# Mutating a minibinder against a DUF2283 protein

The target is a DUF2283 domain-containing protein from Bacillaceae.

Target sequence: MADINFEQITYDVEDEIGYIYLTEPEKFDYYTEQLPENEEIILDLGKEVPVVGVELGGDSAKKIATLSDEQKRFVKKTDDYGHNYFSFRLEDKPVKQSISYERIIEVKFLFADDECEDFIGIEVYSNDPNYTFLGCERDEGGKSKGIFRKIKERFGK

Starting binder: KLTEKQINALRKFRRYIIFFQKELEDLIEEYEKNGKDPEILIELLEVVIEIKDAIDEAINKLMKQQ

Co-folded model of the target and the binder:
Amino acid sequence: MADINFEQITYDVEDEIGYIYLTEPEKFDYYTEQLPENEEIILDLGKEVPVVGVELGGDSAKKIATLSDEQKRFVKKTDDYGHNYFSFRLEDKPVKQSISYERIIEVKFLFADDECEDFIGIEVYSNDPNYTFLGCERDEGGKSKGIFRKIKERFGK
Amino acid sequence: KLTEKQINALRKFRRYIIFFQKELEDLIEEYEKNGKDPEILIELLEVVIEIKDAIDEAINKLMKQQ
Repeated sequence: MADINFEQITYDVEDEIGYIYLTEPEKFDYYTEQLPENEEIILDLGKEVPVVGVELGGDSAKKIATLSDEQKRFVKKTDDYGHNYFSFRLEDKPVKQSISYERIIEVKFLFADDECEDFIGIEVYSNDPNYTFLGCERDEGGKSKGIFRKIKERFGK
Repeated sequence: KLTEKQINALRKFRRYIIFFQKELEDLIEEYEKNGKDPEILIELLEVVIEIKDAIDEAINKLMKQQ
């Protein structure tokens, strides 16, 4: 209990790096890939857990600095089909584009524009206990709309 | 605290390496499309990937030392 405590969503002001942990730090091996649609987003991808964490740079990272401590957490929600998911938002803007990739299909990247330049959040549709969401509370007031999700075969395709 | 600063510094450096890797991959693809021999670029790409892997290993070691 006391030895499993980490800051899940961080921003380093000196290096301007943001990080979103989806798993306990150091627990799983990973390799890194840049998101093809937005070079500010780098993924730490694993075998045991498809996405270990998400690193942010540029304007996406700076948005973390504007969040309160209560906002720096995932919230548990339910979609229109009854599927539970975990949601983190950098901004409350309407979602105009969302992307997933076949290898990491449970993770959905949210953008406020069609060109995927304005990253506003991430959703994780999984009950895999290897994903860790500290201090997560259920949000009964939000509903996921059926926004068309682009699904990519792999990075670059 | 100091360890976290080191991790984030390495993450920043990793971003530059990943960008360079992508530019090199694009150049290799252009060479192949135009019938040019990309062998030297592929050799350089292999070194770049080794650097990226070494950075990831260093980050992982720092995380385990906490």

Every structure and every change in binding described here is a computational prediction, not a measurement.

## N8H and K64M

Q: What happens when the binder takes N8H and K64M together?

A: The modelled interaction gets much weaker, and the mutations are dropped. Asn8, on the first helix, hydrogen-bonds to target Asp12, while Lys64, on the second, rests against target Glu26. The variant has no reliable bound structure, and either mutation could be responsible.

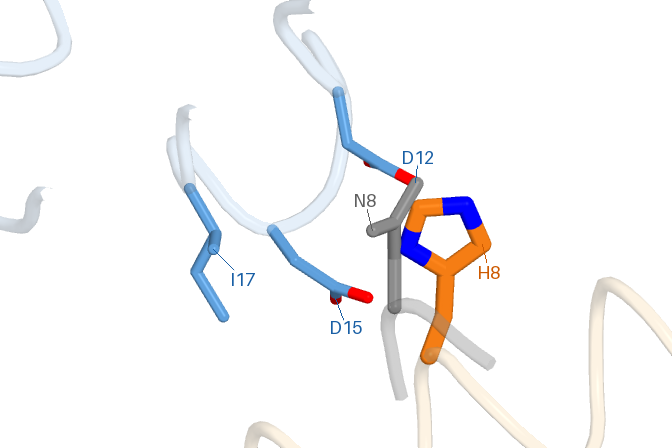
N8H near target Asp12, Asp15 and Ile17, with the old side chain gray, the new one orange and target residues blue. Each close-up shows one of several predicted models, with close polar atoms joined by dashes; the text goes by what most predictions agree on, which may be fewer bonds.

## F19Y and N60K

Q: How does the binder fare with F19Y and N60K?

A: The calculation strongly favors this variant, which becomes the parent sequence. Phe19 and Asn60 only graze the target. Binder Tyr19, with its added hydroxyl, hydrogen-bonds to the backbone of target Glu39 and lies against Gln34. Lys60 forms a salt bridge with target Asp29, packs against Tyr30 and hydrogen-bonds to its backbone. Both may contribute.

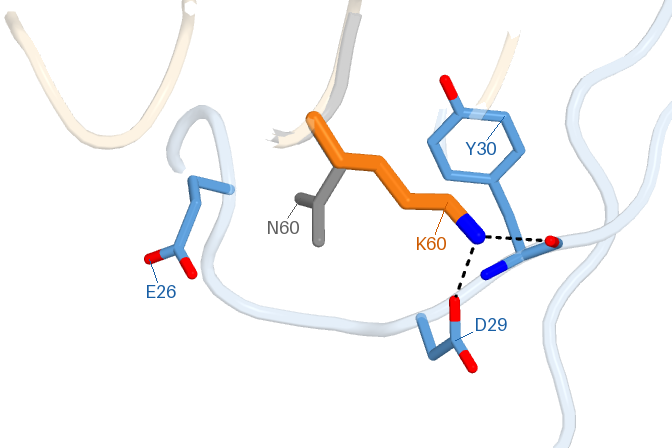
N60K beside target Glu26, Asp29 and Tyr30.

## I18V

Q: What does shortening a first-helix side chain with I18V do?

A: Predicted binding is essentially unchanged, so the parent sequence stays. Valine reaches target Gln34 and Ile42 just as isoleucine does, suggesting that the extra carbon adds little.

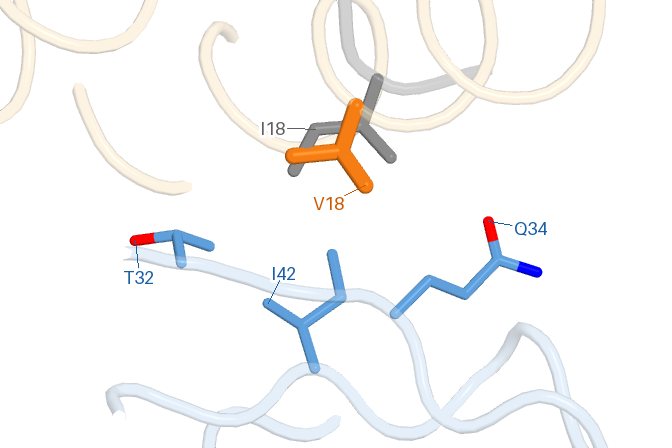
I18V beside target Thr32, Gln34 and Ile42.

## R15N

Q: What follows from R15N, in the same helix?

A: The modelled interaction weakens sharply, and Arg15 is retained. Arginine forms a salt bridge with target Glu55, lies against Ile42 and hydrogen-bonds to the backbone of Glu39 and Glu40. Short, neutral asparagine probably cannot span these partners, and no convincing complex emerges.

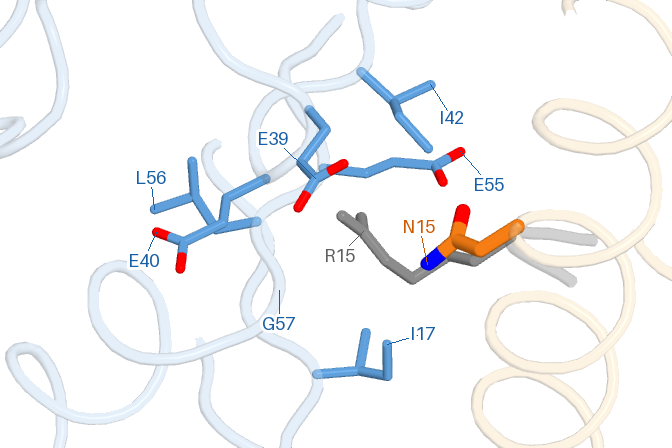
R15N among target Ile17, Glu39, Glu40, Ile42 and Glu55.

## R11M and M63H

Q: What is the effect of pairing R11M with M63H?

A: The pair is heavily disfavored by the calculation and set aside. Arg11 lies across target Ile17, Tyr19 and Glu55 and hydrogen-bonds to Tyr21, while Met63 touches target Glu26. Methionine lacks arginine's charge and hydrogen-bond donors, but with no dependable model of the complex, and M63H also present, the cause is uncertain.

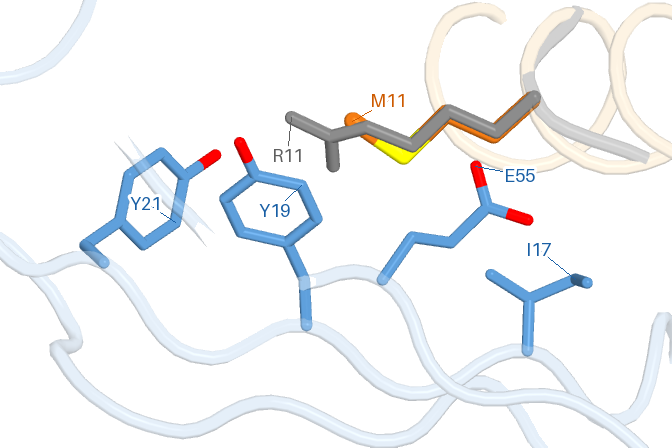
R11M near target Ile17, Tyr19, Tyr21 and Glu55.

## R14E and M63I

Q: How does the calculation respond to R14E with M63I?

A: The modelled interaction gets weaker, leaving the parent sequence in place. Arg14 forms salt bridges with target Asp44 and Glu55. Binder Glu14 keeps the hydrogen bond to target Thr32 but loses those bridges and puts negative charge near Glu55. Ile63 touches target Pro25 as well as Glu26. The charge reversal is the likelier cause, though it is not tested alone.

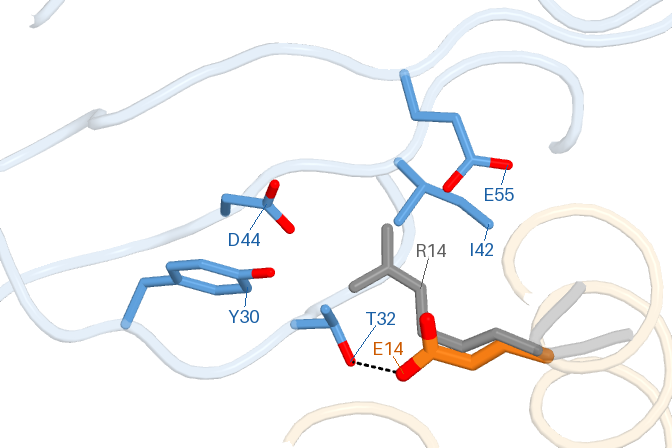
R14E near target Thr32, Asp44 and Glu55.

## Y19D and D56S

Q: What comes of combining Y19D and D56S?

A: Predicted binding weakens, and the pair is not kept. Binder Asp19 scarcely reaches target Gln34 and loses tyrosine's hydrogen bond to the Glu39 backbone. On the second helix, Ser56 gives up aspartate's hydrogen bond to target Thr32 and sits against Tyr30. This variant alone cannot separate the effects.

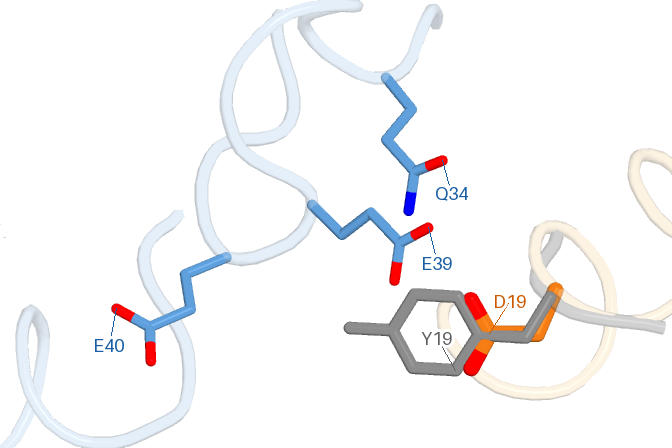
Y19D near target Gln34, Glu39 and Glu40.

## K60P

Q: What does K60P do in the second helix?

A: The calculation disfavors it, so Lys60 stays. Proline still touches target Tyr30 but loses the hydrogen bond to its backbone and the salt bridge with Asp29. Lacking a backbone NH, it may also strain the helix.

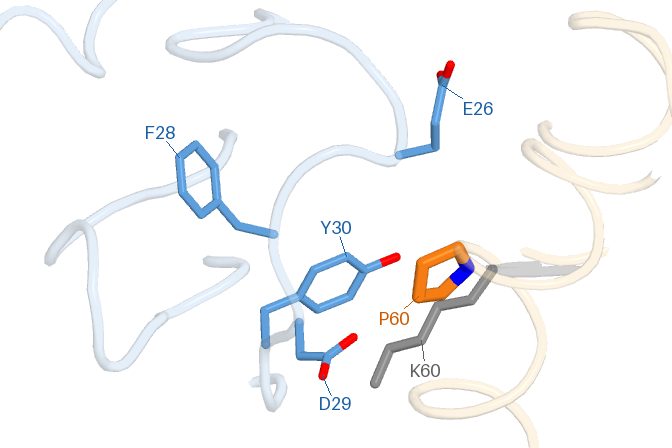
K60P beside target Glu26, Asp29 and Tyr30.

## D56S

Q: How does D56S behave by itself?

A: The modelled interaction gets stronger, and D56S joins the parent sequence. Serine only brushes target Tyr30 and Thr32, losing the hydrogen bond to the latter, so its contacts do not explain the gain. Removing negative charge near an acidic target may help. This result also points to Y19D as the liability in the earlier pair.

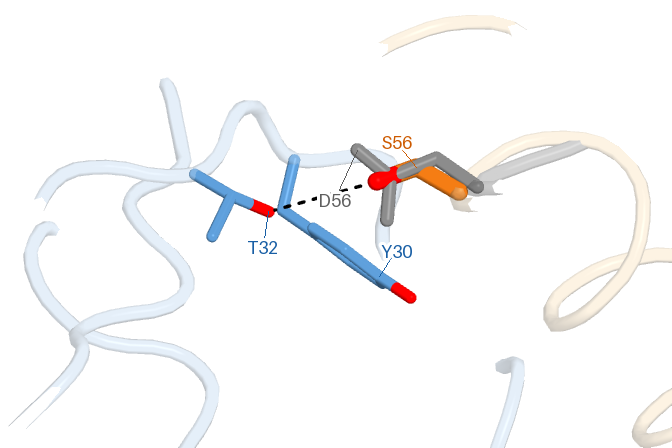
D56S beside target Tyr30 and Thr32.

## K5N and N8R

Q: What happens with K5N and N8R, early in the first helix?

A: Predicted binding falls steeply, and both mutations are discarded. Lys5 forms salt bridges with target Asp12 and Glu14, and Asn8 hydrogen-bonds to Asp12. Arginine might seem suited to that acidic patch, yet the variant cannot be placed reliably on the target. Neither mutation can be singled out.

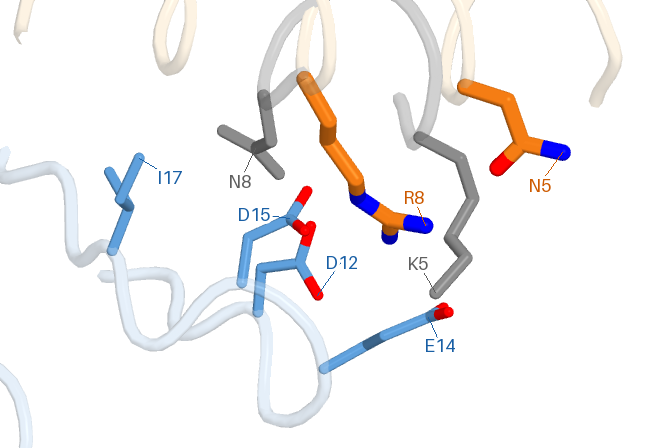
K5N and N8R near target Asp12, Glu14, Asp15 and Ile17.

## M63E

Q: What does M63E change near the binder's C-terminus?

A: The calculation favors it, giving a new parent sequence. Methionine simply rests against target Tyr21 and Glu26. Glutamate hydrogen-bonds to Tyr21 and the Glu26 backbone and touches Pro25. These polar contacts plausibly outweigh the cost of added negative charge.

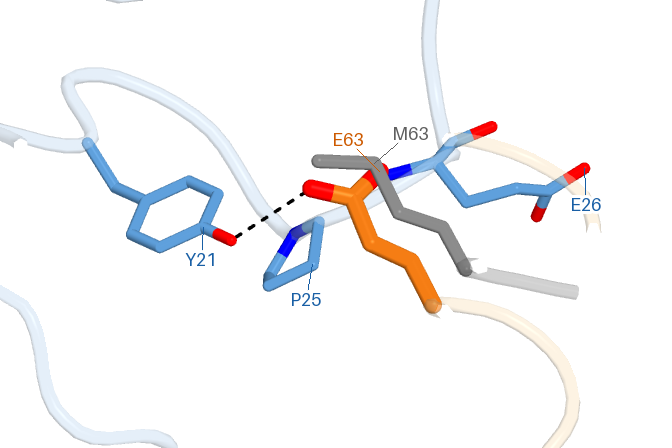
M63E beside target Tyr21, Pro25 and Glu26.

## R15E

Q: How does glutamate fare in the first helix, as R15E?

A: The modelled interaction becomes far weaker, so Arg15 remains. No trustworthy bound structure results. Glutamate cannot donate arginine's hydrogen bonds to the backbone of target Glu39, Glu40 and Glu55, and would likely repel the Glu55 side chain. Together with R15N, this suggests a need for a long, positive donor.

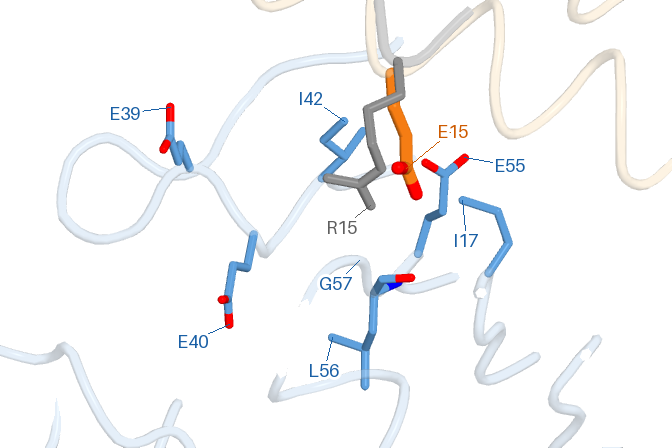
R15E laid onto the earlier design's pose, near target Glu39, Glu40, Ile42 and Glu55.

## S56A and K60N

Q: What is the result of S56A together with K60N?

A: This variant is strongly disfavored by the calculation and is not adopted. Both new side chains make only glancing contact with target Tyr30, against which Ser56 and Lys60 pack, and the salt bridge to target Asp29 disappears. Losing lysine fits the K60P result, although S56A may contribute.

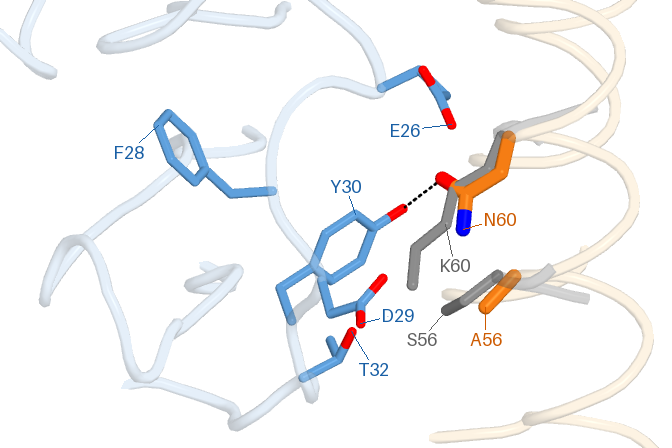
S56A and K60N near target Glu26, Asp29, Tyr30 and Thr32.

## R11Y and K60M

Q: What do R11Y and K60M do together?

A: Predicted binding is much weaker, and the parent sequence stands. The mutations remove positive charges from Arg11, beside target Glu55, and Lys60, paired with target Asp29. Bulk alone may be a poor substitute, but no credible complex is available to show which loss matters more.

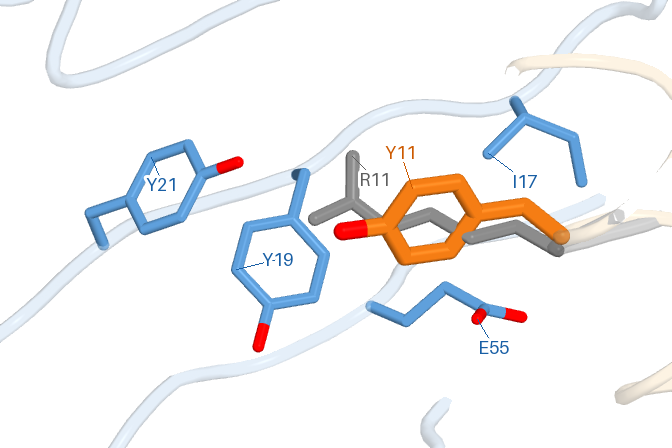
R11Y laid onto the earlier design's pose, near target Ile17, Tyr19, Tyr21 and Glu55.

## I18V and E43A

Q: How does I18V fare alongside E43A?

A: The modelled interaction strengthens, and both mutations enter the parent sequence. Val18 touches target Gln34 and Ile42, whereas Ile18 in the preceding parent reaches only Ile42. Binder position 43, on the second helix, makes no consistent target contact as either residue. I18V was neutral earlier, so removing negative charge may help, but E43A is never tested alone.

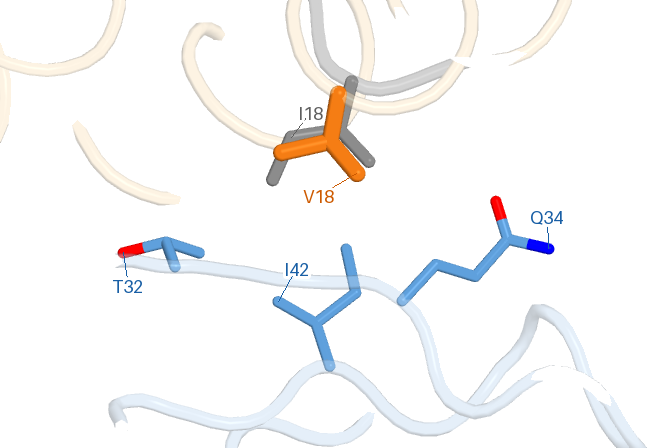
I18V near target Thr32, Gln34 and Ile42.

## E4M

Q: What is the effect of E4M, near the binder's N-terminus?

A: Predicted binding holds about level, and Glu4 is kept. Methionine removes a negative charge close to target Glu7 but only skims Tyr21. That repulsion apparently matters little.

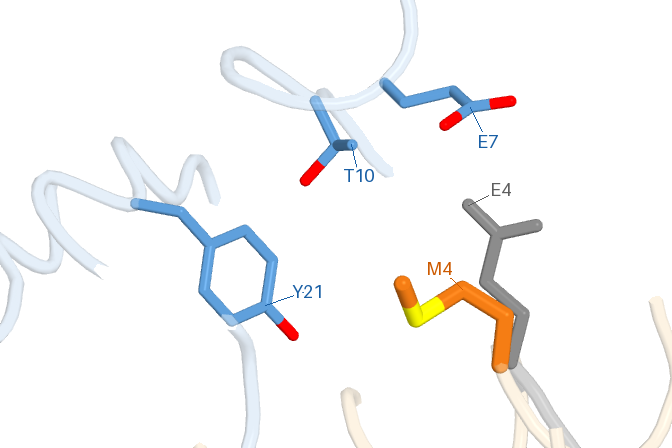
E4M near target Glu7, Thr10 and Tyr21.

## The resulting binder

The best design carries I18V, F19Y, E43A, D56S, N60K and M63E. Its predicted binding is far stronger than that of the starting binder, and its interface is modelled with confidence.

Final sequence: KLTEKQINALRKFRRYIVYFQKELEDLIEEYEKNGKDPEILIALLEVVIEIKDAISEAIKKLEKQQ

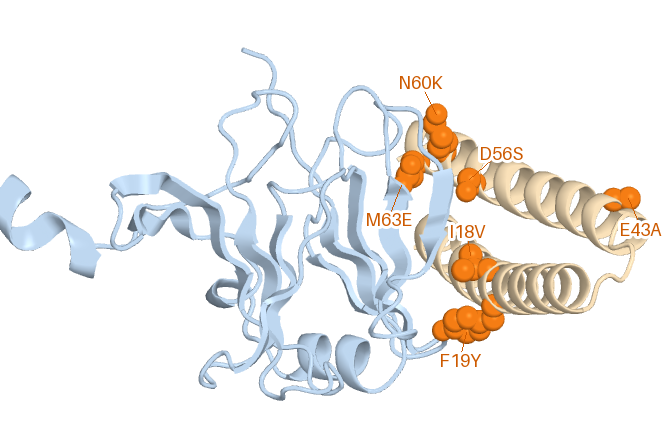
The final complex, with the target pale blue, the binder pale orange and side chains that differ from the start as orange spheres.

## What this target wants from a binder

The predictions favor long, positive side chains on the binder's first helix, facing the target's acidic strands. Arg15 has the clearest support, bridging to target Glu55 and hydrogen-bonding to the neighboring loop's backbone. Arg11, across target Ile17, Tyr19 and Tyr21, and Arg14, paired with Asp44 and Glu55, also look important, as does Asn8 at target Asp12, though these are only mutated in pairs. Binder position 18 accepts valine or isoleucine against target Ile42, and position 19 suits tyrosine reaching the Glu39 backbone.

On the second helix, the calculations favor lysine at 60 for target Asp29, small, neutral serine at 56 beside Tyr30, and glutamate at 63 to accept hydrogen bonds around Tyr21 and Glu26.

They argue against shortening or neutralizing the central arginines, placing proline at 60, and putting acidic residues at 14, 15, 19 or 56. Negative charge can be favored on this acidic target, but apparently where it finds hydrogen-bond partners, as at binder position 63.